The target is a DUF7674 family protein from Lactococcus taiwanensis.

Target sequence: MINYDNANYVLINKFPKMREIYLEDEDYYEDLPYLFYESEFTPYIMKLIDTNSITQLKEVFEFIEKLLEMGDERLRTLVGVSVVESLFFENKFMENFEELSKLMGKHTLMEFHQCTDFKNRIENEQKK

Starting antibody Fv, numbered sequentially along each chain: VH: QVQLVQSGAEVQKPGASVKVSCKASGYTFTYYFINWVRQATGQGLEWMGWMILDDGATGYAQKFQGRVTLTRNTSISTAYMELTSLRSEDTAVYYCATPDSERLIRLQPFDYWGQGTLVTVSS VL: DIQLTQSPSSLSASVGDSVTITCRASQGIGIFLAWYQQRPGKVPEVLIYAASLLQSGVPSRFSGSGSGTDFTLTISSLQPEDVATYYCQKKSVSLQTFGQGTRLEIK

The structures and binding changes described here are computational predictions, not experimental observations.

## Round 1

VH p.Arg103His and p.Leu107Val, combined with VL p.Phe32Val and p.Val93Lys, reduce predicted binding relative to the starting design. Originally, VH Arg103 forms salt bridges with target Glu85 and Glu111, VH Leu107 and VL Phe32 rest against target Phe89, and VL Val93 touches target Glu38 and Val81. The variant cannot be placed reliably, so its contacts are unknown. Histidine, shorter and mostly neutral, probably replaces arginine poorly beside acidic residues.

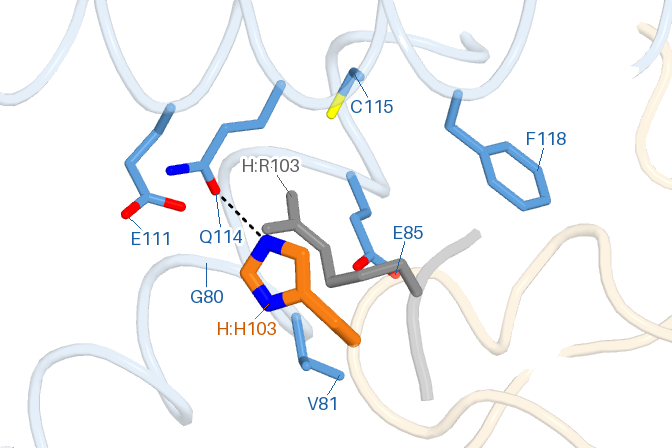
VH p.Arg103His near target Glu85, Glu111 and Gln114, with the old side chain gray, the new one orange and target residues blue. Here and below, any dashes link polar atoms that lie close in one sampled model; the discussion ignores those that don't recur across predictions.

## Round 2

With VH p.Ala57Val, p.Arg103His and p.Leu104Ser plus VL p.Ser56Thr, the modelled interface deteriorates. In the starting design, VH Leu104 nestles among target Phe88, Phe89, Cys115 and Phe118, VH Ala57 touches target Tyr34, and VL Ser56 has no stable partner. No dependable pose emerges. Losing leucine's nonpolar surface along with arginine's charge may be costly.

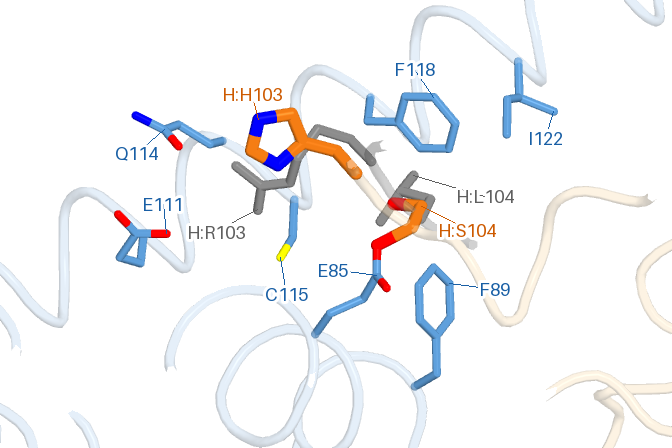
VH p.Leu104Ser and p.Arg103His near target Glu85, Phe89 and Phe118.

## Round 3

A variant carrying VH p.Ser101Thr, p.Arg103His and p.Leu104Thr with VL p.Ser94Arg is inferior to the start by the score. The mutations again disturb CDR-H3, including the contact between VH Ser101 and target Phe118, and remove the VL Ser94 hydroxyl that hydrogen-bonds to target Glu38. The new geometry is uncertain, and no single mutation can be blamed.

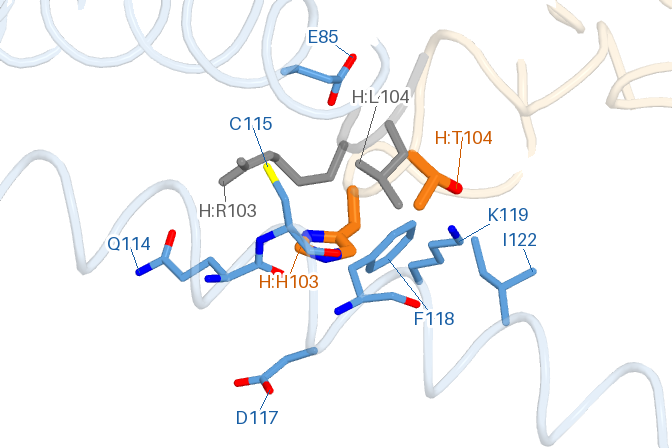
VH p.Leu104Thr and p.Arg103His, overlaid on the earlier pose, near target Glu85 and Phe118.

## Round 4

Predicted binding is reduced by VH p.Ile52Val with p.Ser101Asp. The original residues lie against target Tyr34 and Phe118, respectively. Valine may reach its ring less well, and aspartate may bring charge beside a nonpolar one, but there is no trustworthy pose to confirm either idea.

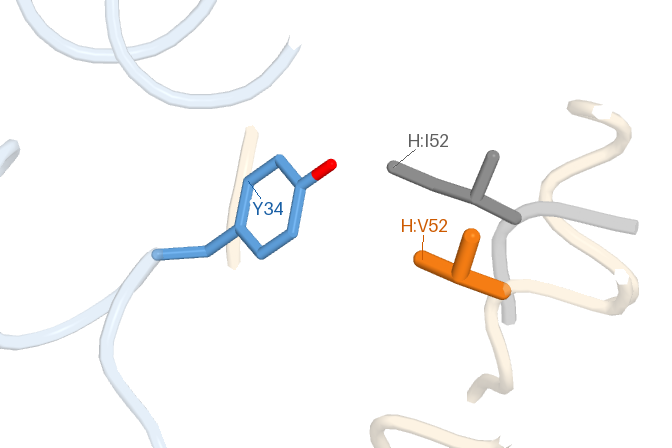
VH p.Ile52Val beside target Tyr34.

## Round 5

Pairing VH p.Phe33Tyr with p.Leu104Arg makes the modelled interface deteriorate. VH Phe33 only grazes target Val81, whereas VH Leu104 occupies a largely aromatic patch. The variant's placement is unresolved, but burying a long, charged arginine there would plausibly be unfavorable.

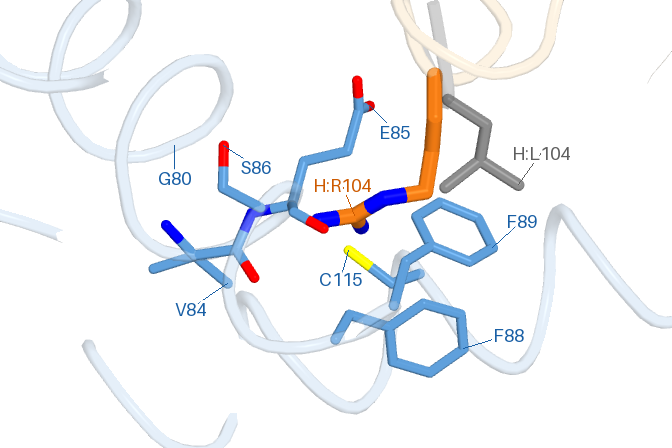
VH p.Leu104Arg, overlaid on the earlier pose, near target Glu85, Phe88 and Phe89.

## Round 6

VL p.Phe32Lys and p.Ser94Arg together are inferior by the score. They remove an aromatic partner of target Phe89 and the hydroxyl bonded to target Glu38, and the new contacts cannot be assigned. Arginine might seem a natural match for glutamate, but opposite charges pair well only when space and orientation allow.

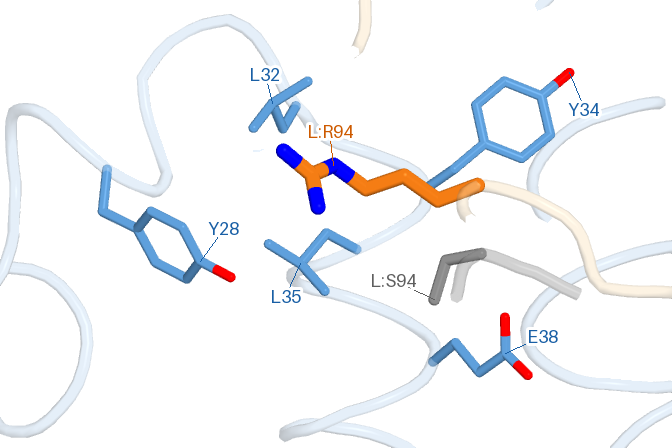
VL p.Ser94Arg near target Tyr34, Leu35 and Glu38.

## Round 7

VL p.Val93His with p.Ser94Asn reduces predicted binding, leaving the start as the best design so far. Both original residues hold target Glu38 through backbone hydrogen bonds. Larger side chains might disturb this close approach, although the variant's pose is too uncertain to tell.

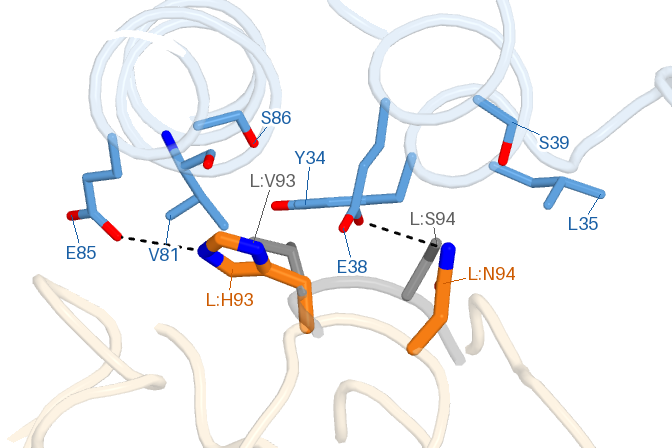
VL p.Val93His and p.Ser94Asn near target Leu35, Glu38 and Val81.

## Round 8

With VH p.Leu107Ile and VL p.Gly30Asn, the modelled interface improves, and both are carried forward. VH Ile107 preserves leucine's contact with target Phe89. Where glycine had no lasting contact, VL Asn30 hydrogen-bonds to that phenylalanine's backbone. VH Arg106 also gains a hydrogen bond to the backbone of target Val81. Adding polar contacts while keeping the packing may explain the gain, though the mutations are not tested separately.

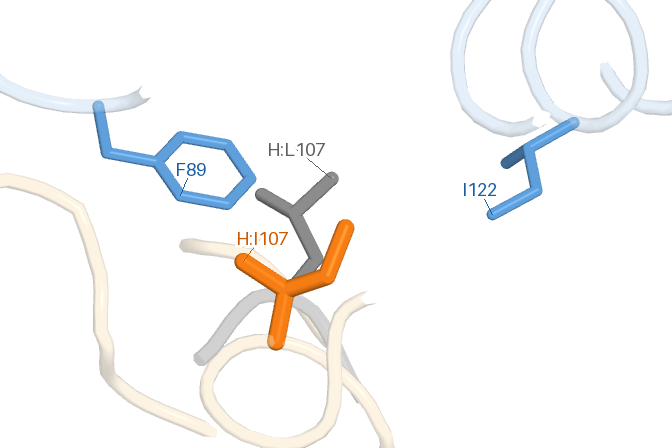
VH p.Leu107Ile near target Phe89 and Ile122.

## Round 9

Adding VL p.Leu53Tyr and p.Gln96Asn gives a design superior by the score, so both stay. VL Leu53 touched target Gln126, and the larger tyrosine reaches target Ile122 as well, plausibly covering more of that helix. VL position 96 makes no steady contact with either side chain, but could act indirectly. Elsewhere, VH Gln62 meets target Tyr28, while VH Ile52 and VL Ser94 lose touch with target Tyr34.

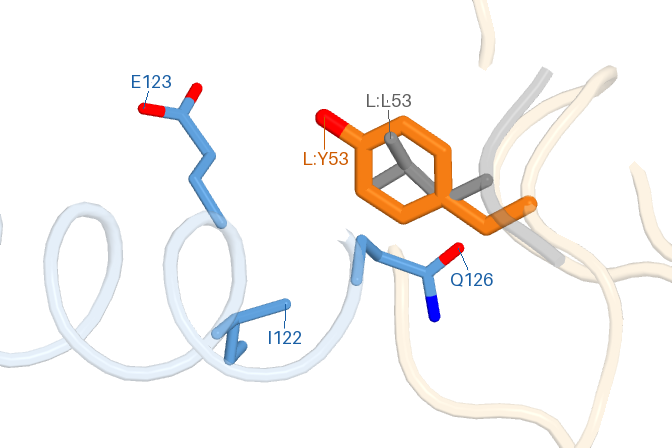
VL p.Leu53Tyr near target Ile122, Glu123 and Gln126.

## Round 10

VH p.Leu104Asn alone improves predicted binding and is kept. Asparagine retains the backbone hydrogen bond to target Glu85 and contact with target Phe118, but gives up leucine's other packing, so local contacts do not explain the result. The benefit may arise farther away, where VH Phe33 and Ile52 settle against target Tyr34 and VH Asp54 gains a salt bridge with target Arg74.

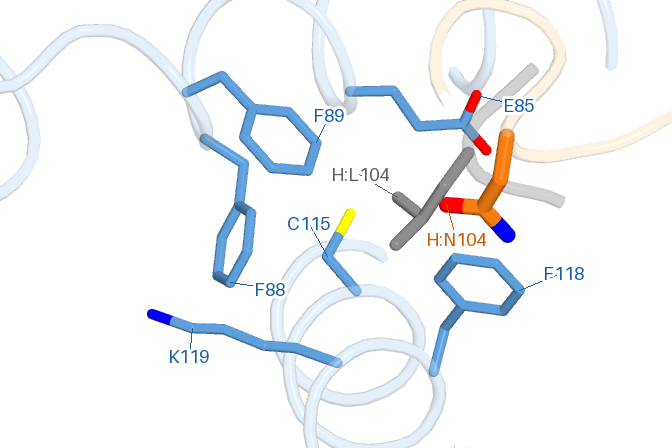
VH p.Leu104Asn near target Glu85, Phe89 and Phe118.

## Round 11

The reversion VH p.Asn104Leu, together with VH p.Asp111Ser, leaves predicted binding essentially unchanged, and neither is adopted. Leucine recovers its broad packing, while VH position 111 still has no stable target contact. The newly gained contacts with target Tyr34 and Arg74 disappear, suggesting a trade between parts of the interface.

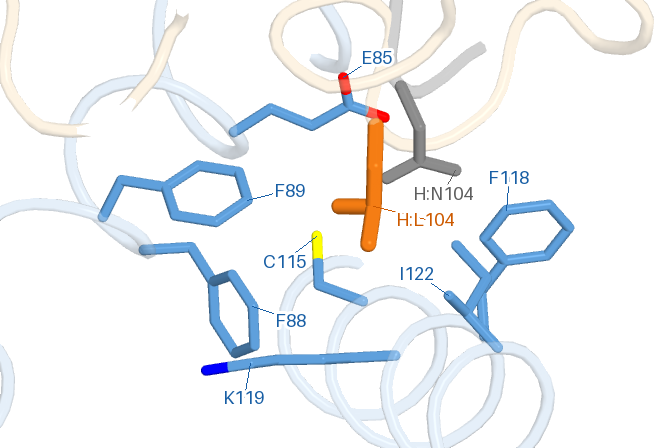
VH p.Asn104Leu near target Phe88, Phe89, Cys115 and Phe118.

## Round 12

Under VH p.Asp54Asn, p.Asp55Gln, p.Asn104Leu and p.Ile105Leu, the modelled interface improves, making this the best design so far. VH Asn54 forfeits the salt bridge to target Arg74. However, where VH Asp55 merely leaned on that arginine, Gln55 adds backbone-mediated hydrogen bonds with target Glu73 and Arg74 and a hydrogen bond to target Thr77. Glutamine's longer reach, and its ability to both donate and accept, may suit this helix.

VH Leu104 returns to the aromatic patch, while VH Leu105 loses isoleucine's contact with target Val81 and only brushes target Glu85. The pose shifts, bringing VH Tyr60 and Gln62 against target Leu32 and Tyr28, respectively. Credit belongs to the whole set.

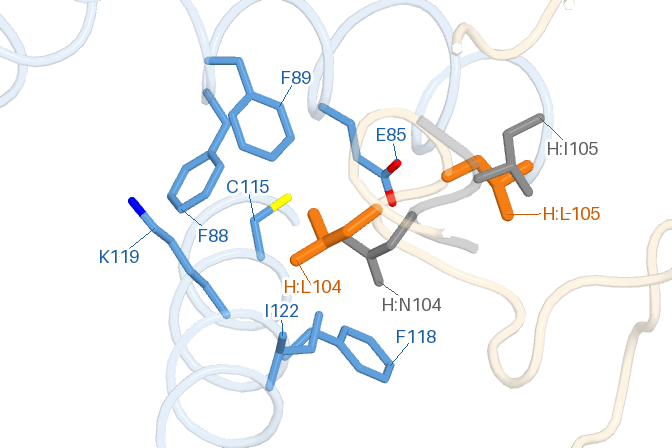
VH p.Asn104Leu and p.Ile105Leu near target Glu85, Phe89 and Phe118.

## Round 13

VL p.Val93Tyr and p.Ser94Phe sharply reduce predicted binding and are dropped. VL Tyr93 keeps the backbone bond to target Glu38 and adds a hydrogen bond to target Glu85. VL Phe94 still touches target Leu35 but loses serine's backbone and side-chain bonds to target Glu38. VH Tyr60 and Gln65 also part from target Leu32. The added bulk apparently cannot make up for these losses.

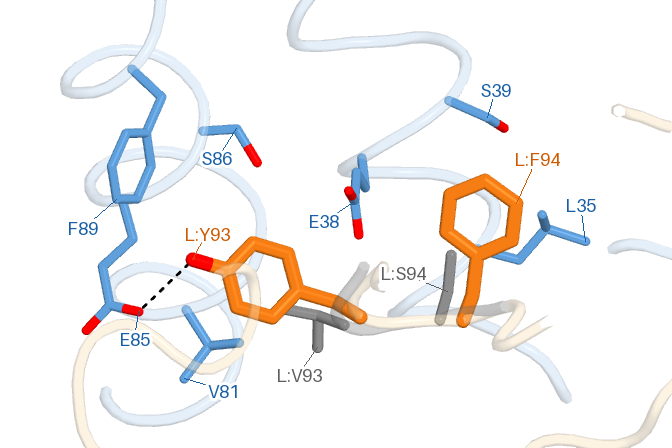
VL p.Val93Tyr and p.Ser94Phe near target Leu35, Glu38 and Glu85.

## Round 14

The combination of VH p.Gln55Asp, p.Ala57Asp and p.Arg106Tyr with VL p.Tyr53Phe is far inferior by the score and is not retained. VH Tyr106 hydrogen-bonds to target Glu38 but lacks arginine's salt bridges to target Glu38 and Glu85 and its hydrogen bonds to target Val81 and Ser86. VH Asp55 exchanges glutamine's network for a salt bridge with target Arg74, and the pose shifts. These losses probably outweigh a new hydrogen bond from VH Asp57 to target Tyr4 and contact between VL Phe53 and target Ile122.

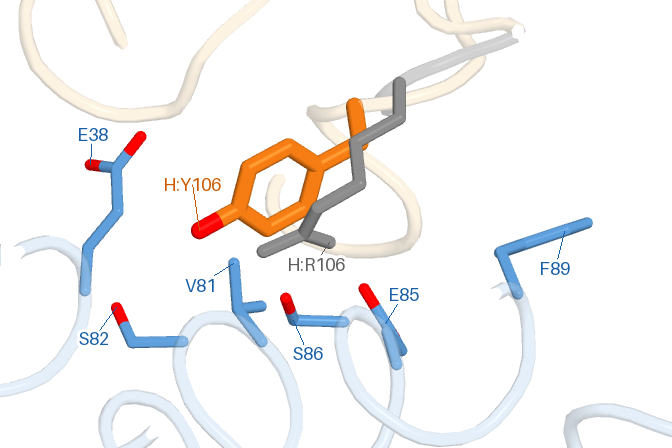
VH p.Arg106Tyr near target Glu38, Glu85 and Ser86.

## What the predictions favor

The overall best design comes from round 12 and is far superior to the start by the score. It carries VH p.Asp54Asn, p.Asp55Gln, p.Ile105Leu and p.Leu107Ile, plus VL p.Gly30Asn, p.Leu53Tyr and p.Gln96Asn.

Final sequence: VH: QVQLVQSGAEVQKPGASVKVSCKASGYTFTYYFINWVRQATGQGLEWMGWMILNQGATGYAQKFQGRVTLTRNTSISTAYMELTSLRSEDTAVYYCATPDSERLLRIQPFDYWGQGTLVTVSS VL: DIQLTQSPSSLSASVGDSVTITCRASQGINIFLAWYQQRPGKVPEVLIYAASYLQSGVPSRFSGSGSGTDFTLTISSLQPEDVATYYCQKKSVSLNTFGQGTRLEIK

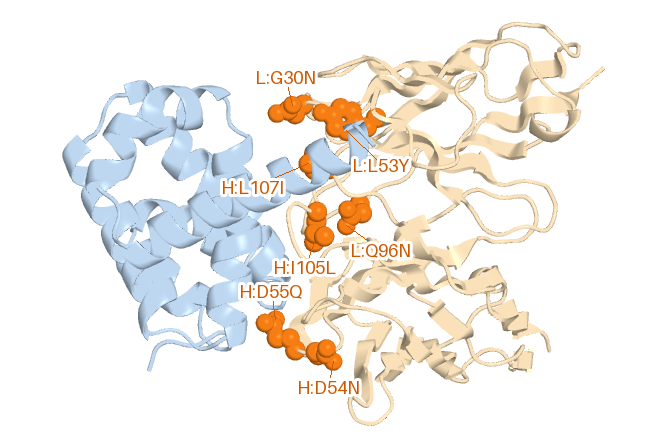
The final complex, with the target pale blue, the binder pale orange and side chains that differ from the start as orange spheres.

The predictions favor arginines at VH 103 and 106 facing target Glu38, Glu85 and Glu111, with nonpolar VH Ile107 and VL Phe32 against target Phe89. VH 104 accepts leucine or asparagine, both preserving the backbone bond to target Glu85. Around this core, the favored design uses hydrogen-bonding amides at VH 55 and VL 30 and tyrosine at VL 53, while compact VL Val93 and Ser94 hold target Glu38.

The changes to avoid appear to be loss of either arginine, bulkier residues at VL 93 and 94, loss of the VL 32 ring, and serine, threonine or arginine at VH 104. Each is tested only alongside other mutations, so these cautions remain inferences.